The target was the DUF2807 domain-containing protein: MMLKKGLLLTFILLLSTTLQAQKKERIKGNKSVTTQETPISSFNKILVGENFFIDIIEGESASVFIEADDNLHDVIKFNVADSVLTFKTTKKITSSKKLSIKVIYTKALKEIETIDDGEISSLTSVDLEGVSVKSSGTSKVFLNVKSQNFSLISSGRSKVKLNVTSNETKFELNDNSKLDALINADRMHIDLYNRSDAKVRGNLDKLKVRAGNSSNIVAKELVSINCEVLSEDNSDVAVNVTEELFIDVTGNGEVYIYNEPKITLNKFANTAKLHKKEI

The starting minibinder was: DKELEEMLNARIVSLKEKRVDGKTIRYYHVLAKDENGKEYYLTLKHIEEEDEDGKIPWTLVLLPPKKQ

Modelled complex:
């Protein structure tokens, strides 16, 4: 018992000192801007966290370009491990004349993830066979994508702005996440939960929407030929459908219908409202 | 009535009208068909109101039928 209590007390003291030691030193940029290019290993995933802002562009071989105040280059660490590119700072950067990070990716890229307050933006269209995006925390994603398959999972209070041309697209929005998207594809499947919110425009052959909890989707500028809507709980769904619309409502949700589709009402469990709207 | 059947995969079985505060409320008892072709009865409460643009939007309140 005395050894166990002594070990616990020693552990608590060690935690206290490590917490103080983890306080990052602050650094200001020296206003002497330089550019460094660093070749890196091929990667299939990029993970952007902390408060980094990363621009991405396709090239023949993977590299990182940093234009920054000369004394900041050593503060910015990046590494490829298990085909995952990650970034961290060793000191808190409080000011800079310039801080620009550009990542050259190759056709090997498959996954993009943003966490914390990280931000990623594509300078040109991301032209890949398949692209998977995950966003969480308060992170932000700004992408132009051309692919056969595109998927997004967003959560937290993340914000995603997209322009996607694809065959298949799949979206899952959780928590308080927000999506603003231009989609031109054959098919789109979007699931919304919690208090998530989506505004979508473009053109589809087929749209499938599942909206639950208190989620909201405004797709009145997203023209689909055929559409399926499953509305649960107190969700709100607005769609624009030219031919066939299938509706399942299991809650007290409301569906706003633009254009003149043939409407098939599947099973209803509660009182729900359908609203016909003019464009 | 024709417009409802043209838009909805359903057949009107009966219609009752009520006037409440100057509004006409129509209760349509319909035989609806789901995506698998299974038929079921549904009552649709249709309310007509003139909107800001002078057009009459419609709102359907979906009321499940009583079990037989």
């Amino acid at each position: 018992m005395m050894l166990k209590k002594g070990l616990l007390l020693t552990f608590i003291l060690l935690l206290s000192t490590t917490l103080q030691a983890q306080k990052k030193e602050r650094i200001k940029g020296n206003k002497s801007v330089t550019t460094q290019e660093t070749p890196i290993s091929s990667f299939n995933k990029i993970l952007v966290g902390e408060n980094f802002f990363i621009d991405i562009i396709e090239g023949e071989s993977a590299s990182v370009f940093i234009e920054a105040d000369d004394n900041l280059h050593d503060v910015i660490k990046f590494n490829v491990a298990d085909s995952v590119l990650t970034f961290k700072t060793t000191k808190k950067i409080t000011s800079s004349k310039k801080l620009s990070i550009k990542v050259i990716y190759t056709k090997a890229l498959k996954e993009i993830e943003t966490i914390d307050d990280g931000e990623i933006s594509s300078l040109t269209s991301v032209d890949l066979e398949g692209v998977s995006v995950k966003s969480s925390g308060t992170s932000k994603v700004f992408l132009n994508v051309k692919s056969q398959n595109f998927s997004l999972i967003s959560s937290g209070r993340s914000k995603v702005k997209l322009n996607v041309t694809s065959n298949e697209t799949k979206f899952e929005l959780n928590d308080n996440s927000k999506l603003d998207a231009l989609i031109n594809a054959d098919r789109m499947h979007i699931d919304l939960y919690n208090r998530s919110d989506a505004k979508v425009r473009g053109n589809l052959d087929k749209l499938k929407v599942r909206a639950g909890n208190s989620s909201n989707i405004v797709a009145k500028e997203l023209v689909s030929i055929n559409c399926e809507v499953l509305s649960e709980d107190n969700s709100d769904v607005a769609v624009n459908v030219t031919e066939e619309l299938f509706i399942d409502v299991t809650g007290n949700g409301e569906v706003y219908i633009y254009n003149e589709p043939k409407i098939t009402l599947n099973k209803f469990a509660n009182t729900a409202k359908l609203h016909k709207k003019e464009i | 009535d024709k417009e409802l059947e043209e838009m909805l995969n359903a057949r009107i079985v009966s219609l009752k009208e009520k006037r409440v505060d100057g509004k006409t409320i129509r209760y349509y008892h319909v035989l609806a068909k789901d995506e698998n072709g299974k038929e079921y009865y549904l009552t649709l409460k249709h309310i007509e109101e003139e909107d800001e643009d002078g057009k009459i939007p419609w709102t359907l309140v979906l009321l499940p039928p009583k079990k037989q």

Nothing was measured in a lab: every structure and every outcome here was computed.

The first candidate logged p.Asp1Ser, and predicted affinity for the target improved. Neither side chain made a lasting target contact from the binder's N-terminal loop, so the contacts did not explain the gain. This candidate became the parent, the design on which further swaps were made and judged.

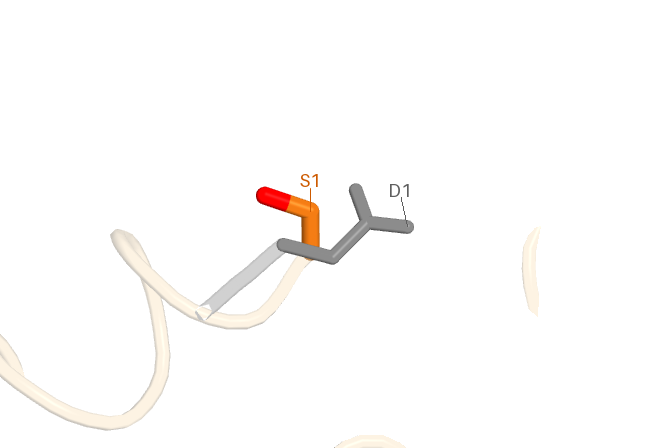
The p.Asp1Ser swap, old side chain gray and new orange, with no target residue (blue in other close-ups) near enough to draw. The close-ups each come from a single predicted structure, whose polar contacts are dashed; the discussion ignores those that don't recur across predictions.

All told, the p.Leu44Glu candidate was predicted to bind far more weakly. Binder Leu44, in strand 3, had only grazed target Leu265, yet with glutamate the binder could not be placed reliably. A charge was probably poorly tolerated in this nonpolar spot, and leucine stayed.

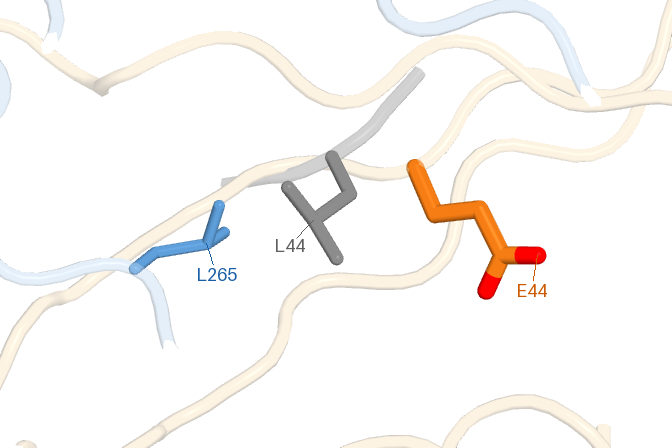
The p.Leu44Glu candidate laid onto the parent's pose, beside target Leu265.

What p.Leu63Gly did to modelled binding was weaken it sharply. Both residues only brushed target Phe268 from the loop after strand 4. Elsewhere, binder Glu6 lost its backbone hydrogen bond to target Lys262, and binder Leu62 its packing against target Ala272. Glycine may have loosened the end of the strand; the swap was dropped.

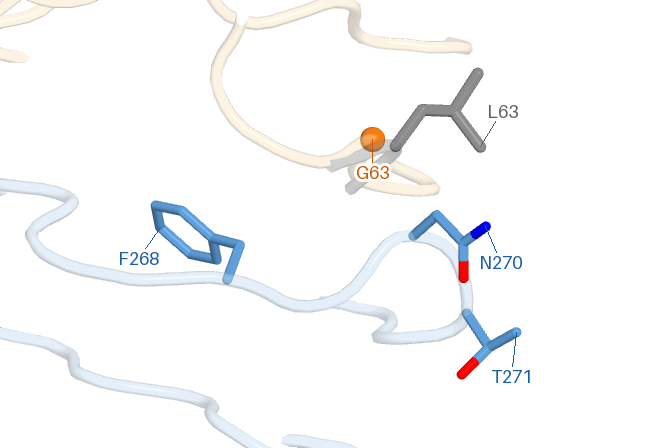
The p.Leu63Gly swap with target Phe268, Asn270 and Thr271.

Within the binder's N-terminal loop, p.Glu6Phe greatly decreased predicted affinity. Binder Glu6 had hydrogen-bonded through its backbone to target Lys262, whereas phenylalanine gave no dependable binding mode. An acidic side chain plausibly suited the neighbourhood of that lysine better than an aromatic ring, and the parent kept it.

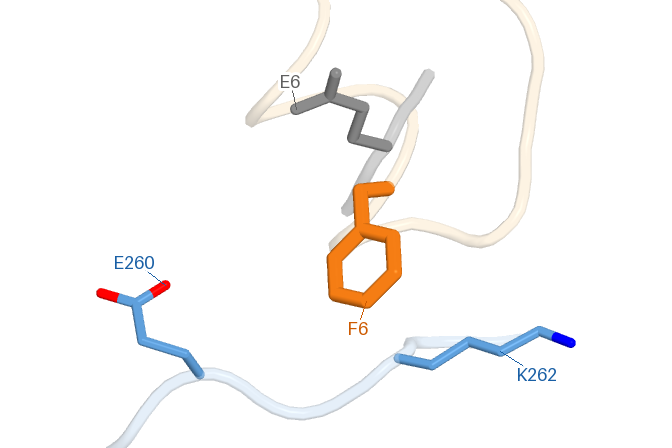
The p.Glu6Phe swap with target Glu260 and Lys262.

Introducing p.Asp34His left computed binding about the same. In binder strand 2, histidine rested against target Asn266 as aspartate had. Binder Met7 stopped packing against target Ile263 at no evident cost. The parent was unchanged.

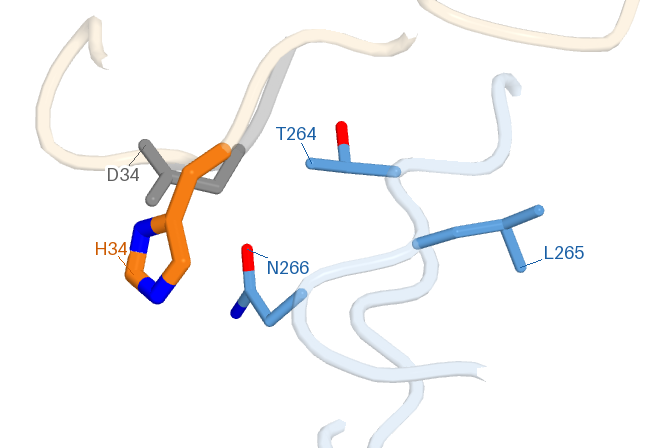
The p.Asp34His swap with target Thr264, Leu265 and Asn266.

The verdict on p.Asn9Thr with p.Trp58Phe was greatly reduced predicted binding. Binder Asn9, in the N-terminal loop, had paired backbones with target Ile263 and lain against target Thr264. Binder Trp58, in strand 4, had both paired and packed with target Lys276. The candidate had no trustworthy pose and was set aside; with two anchoring segments altered together, neither swap could be blamed alone.

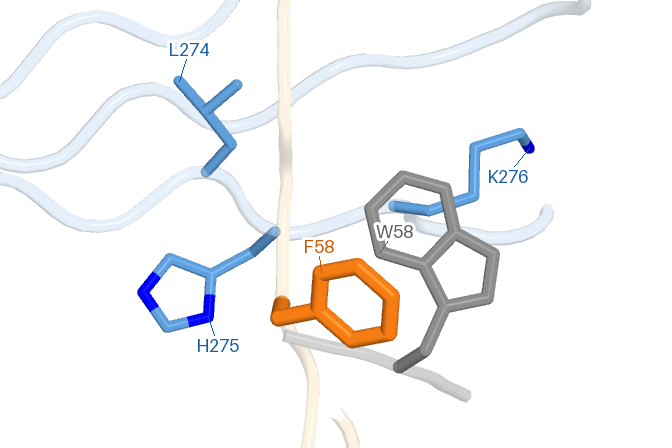
The p.Trp58Phe swap, laid onto the parent's pose, with target Leu274, His275 and Lys276.

The next candidate logged p.Thr59Leu with p.Leu62Tyr, and predicted affinity worsened greatly. In binder strand 4, Leu59 still lay against target Lys273 and His275 but lacked threonine's hydrogen bond to the histidine. Binder Tyr62 kept the backbone bond to target Ala272 and contact with Phe268, while its other packing moved from target Ala272 and Leu274 to Ala269 and Asn270.

New packing by binder Met7, Leu42 and Leu44 did not compensate, and binder Glu5 lost its backbone bond to target Lys262. Either the missing hydroxyl or the bulky ring could have been responsible. Neither swap was kept.

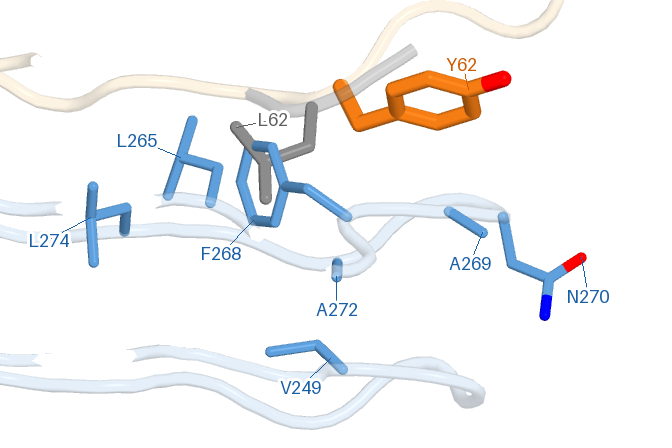
The p.Leu62Tyr swap among target residues including Phe268, Ala269, Asn270, Ala272 and Leu274.

All told, the p.Asp34Arg candidate was predicted to bind more strongly, and it became the parent. Arginine kept the packing against target Asn266 and added a hydrogen bond to its backbone, as suits a long donor side chain. Binder Leu44, Leu60 and Leu62 gained contact with target Phe268, Leu274 and Ala269, respectively, while binder Glu35 and Leu62 stopped packing against target Asn266 and Ala272. The gain may have come from the new bond or from this wider resettling.

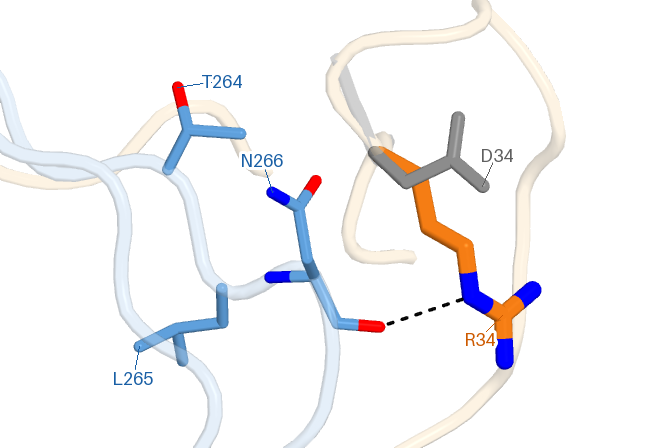
The p.Asp34Arg swap with target Thr264, Leu265 and Asn266.

What p.Met7Ile and p.Trp58Lys together did to predicted binding was weaken it severely. Binder Met7 and Trp58 had paired backbones with target Ile263 and Lys276, respectively, and the tryptophan had lain across target Leu274 and Lys276. No reliable complex emerged, and the parent stood. Branching near the loop's backbone or a positive charge beside the target's lysine might have hurt, but the effects were inseparable.

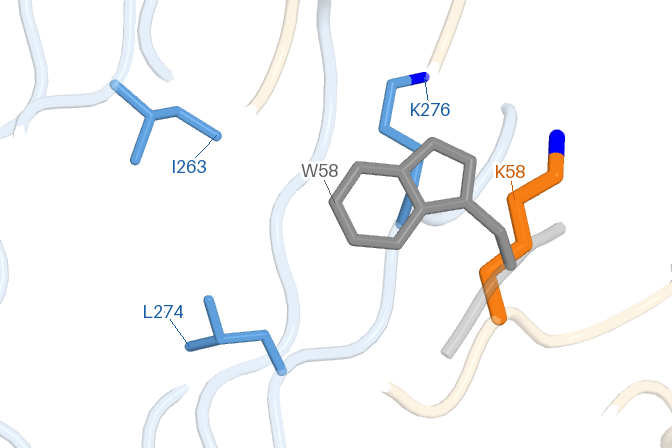
The p.Trp58Lys swap with target Ile263, Leu274 and Lys276.

Within binder strand 4, p.Leu62Pro increased predicted affinity and was carried forward. Proline, having no amide hydrogen, gave up the backbone bond to target Ala272. It also lost contact with target Asn270 but stayed against Phe268 and Ala269. Its compact ring may have steadied the strand's end enough to outweigh both losses and a new like-charge approach between binder Asp51 and target Glu278.

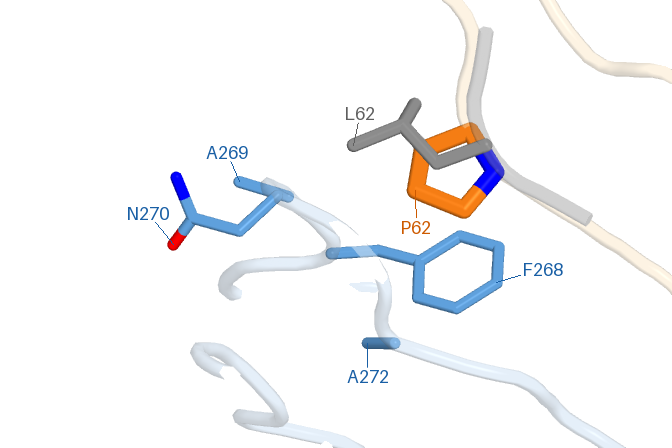
The p.Leu62Pro swap with target Phe268, Ala269, Asn270 and Ala272.

Introducing p.Val61Thr left modelled binding essentially intact. Binder Val61, in strand 4, had skimmed target Phe268, Ala272 and Lys273, and the similarly shaped threonine settled against that lysine. The closer contact brought no clear benefit, so valine stayed.

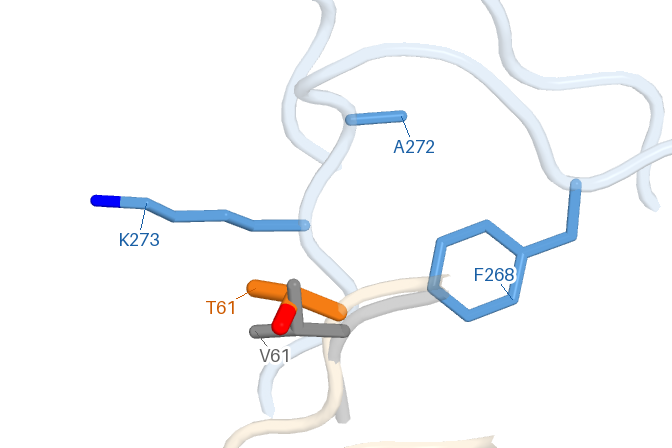
The p.Val61Thr swap with target Phe268, Ala272 and Lys273.

The verdict on p.Arg34His with p.Val61Tyr was roughly unchanged predicted binding, and the parent stood. Binder His34 touched target Asn266 without arginine's hydrogen bond, and binder Tyr61 leaned on target Lys273. Binder Trp58 and Leu60 lost packing against target Leu274, while binder Glu35 regained it against target Asn266 and binder Asp51 left target Glu278. Gains and losses may have cancelled, or each may have mattered little.

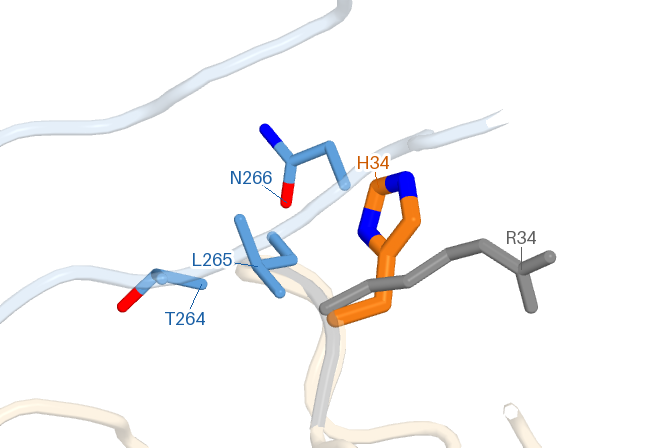
The p.Arg34His swap with target Thr264, Leu265 and Asn266.

Another candidate logged p.Lys33Glu, and predicted affinity was more or less maintained. Both side chains in binder strand 2 made only glancing contact with target Thr264 and Leu265, probably too little for the charge reversal to matter. The swap was not adopted.

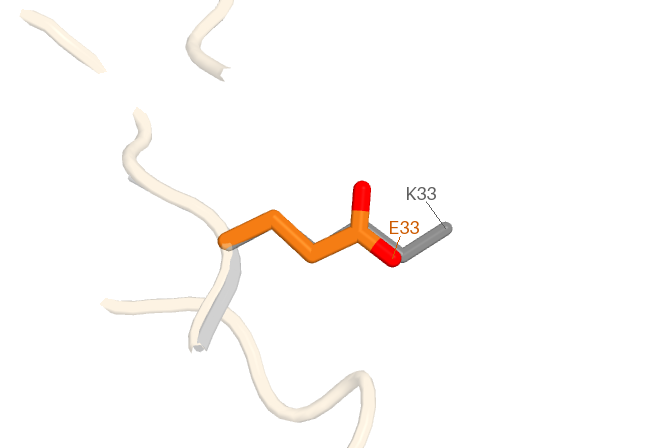
The p.Lys33Glu swap, with no target residue near enough to draw.

All told, the p.Leu60Trp candidate was predicted to bind much like the parent, which was retained. In binder strand 4, tryptophan preserved the backbone pairing with target Leu274 and the packing against Phe268 and Leu274, and also reached target Ile263. Binder Asp51 again moved clear of target Glu278. This hydrophobic patch apparently had room for a larger side chain without rewarding it.

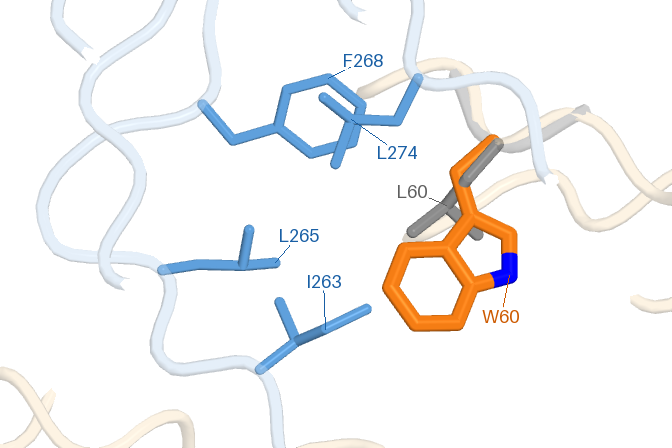
The p.Leu60Trp swap with target Ile263, Leu265, Phe268 and Leu274.

What p.Arg34Asp and p.Pro57Asn together did to predicted binding was strengthen it, and both passed into the parent. Binder Asp34 still touched target Asn266 but lacked the bond to its backbone. In strand 4, binder Pro57 had hardly reached target Lys276 and Glu278, whereas asparagine packed against target Lys277 and hydrogen-bonded to the Glu278 backbone.

Binder Lys2 also engaged target Glu260, binder Glu35 packed against target Asn266 again, and binder Asp51 drew away from target Glu278. The asparagine plausibly extended the strand's grip, though it was never tested alone.

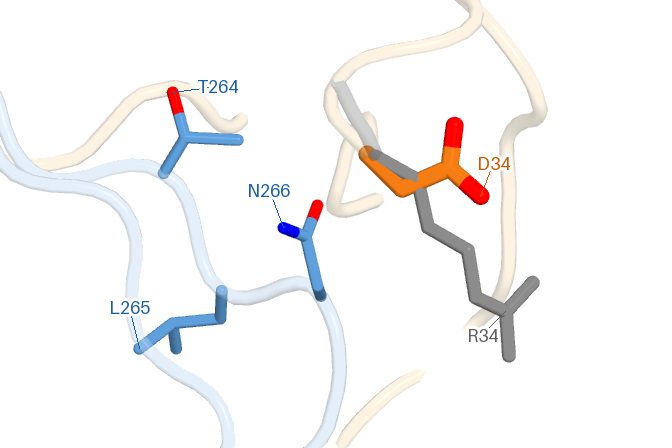
The p.Arg34Asp swap with target Thr264, Leu265 and Asn266.

Within binder strand 4, p.Trp58Gln greatly decreased predicted affinity and was dropped. Glutamine kept the backbone pairing and packing with target Lys276 but lost target Leu274. Binder Lys2 and Glu6 let go of target Glu260 and Lys262, binder Glu3 came against the like-charged target Glu260, and binder Ala32 met target Leu265. Since the contact with target Leu274 had lapsed harmlessly before, the large indole probably also helped seat the wider interface.

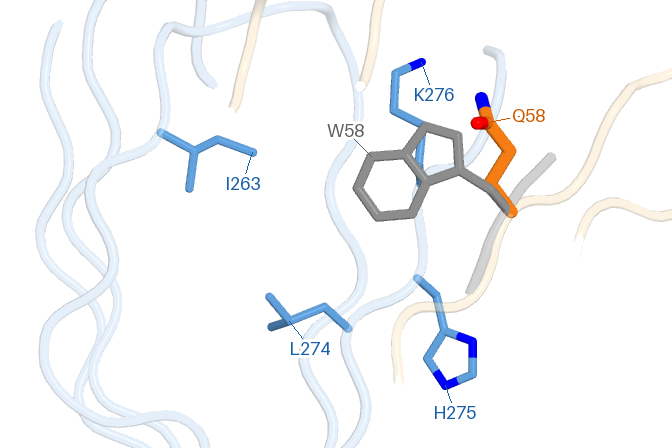
The p.Trp58Gln swap with target Ile263, Leu274, His275 and Lys276.

Introducing p.Met7Leu lowered predicted binding steeply. Binder Met7 had lain against target Glu260, Ile263 and Lys276 while pairing backbones with Ile263. With leucine the pose shifted: it paired with target Leu265 instead and packed against Ile263 and Leu265. Binder Lys2 and Glu6 lost their holds on target Glu260 and Lys262, although binder Val61 gained target Lys273. Methionine's flexible, unbranched chain seemed to keep the loop in register, and it stayed.

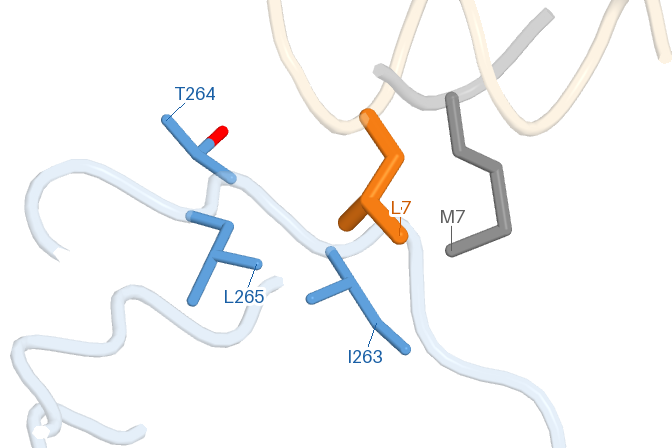
The p.Met7Leu swap, with the parent laid onto the new pose, beside target Ile263, Thr264 and Leu265.

The best design carried p.Asp1Ser, p.Pro57Asn and p.Leu62Pro, with binder position 34 back at aspartate. It had a confidently modelled interface and was predicted to bind far better than the start: SKELEEMLNARIVSLKEKRVDGKTIRYYHVLAKDENGKEYYLTLKHIEEEDEDGKINWTLVPLPPKKQ

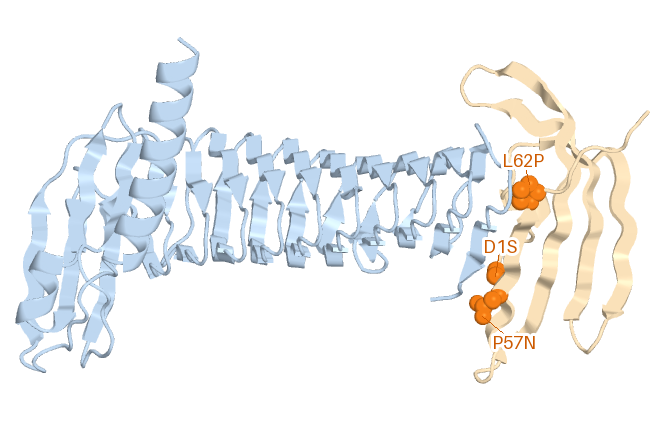
The whole final complex, target pale blue and binder pale orange, with side chains that differ from the start as orange spheres.

The predictions favored a binder that paired backbones with two target strands: binder Met7 and Asn9 with target Ile263, and binder Trp58 and Leu60 with target Lys276 and Leu274. On the binder, they preferred methionine at 7 and tryptophan at 58, and accepted leucine or tryptophan at 60. Nonpolar Leu44 and compact Pro62 covered target Phe268. Polar binder residues completed the preferred interface, though none was tested singly: Glu35, Tyr40, Asn57 and Thr59 hydrogen-bonded to target Asn266, Leu265, Glu278 and His275, respectively.

Binder positions 33, 34 and 61 tolerated varied chemistry, and serine was favored over aspartate at 1. The predictions argued against glutamate at 44, glycine at 63, phenylalanine at 6, leucine at 7, glutamine at 58, and leucine at 59 combined with tyrosine at 62.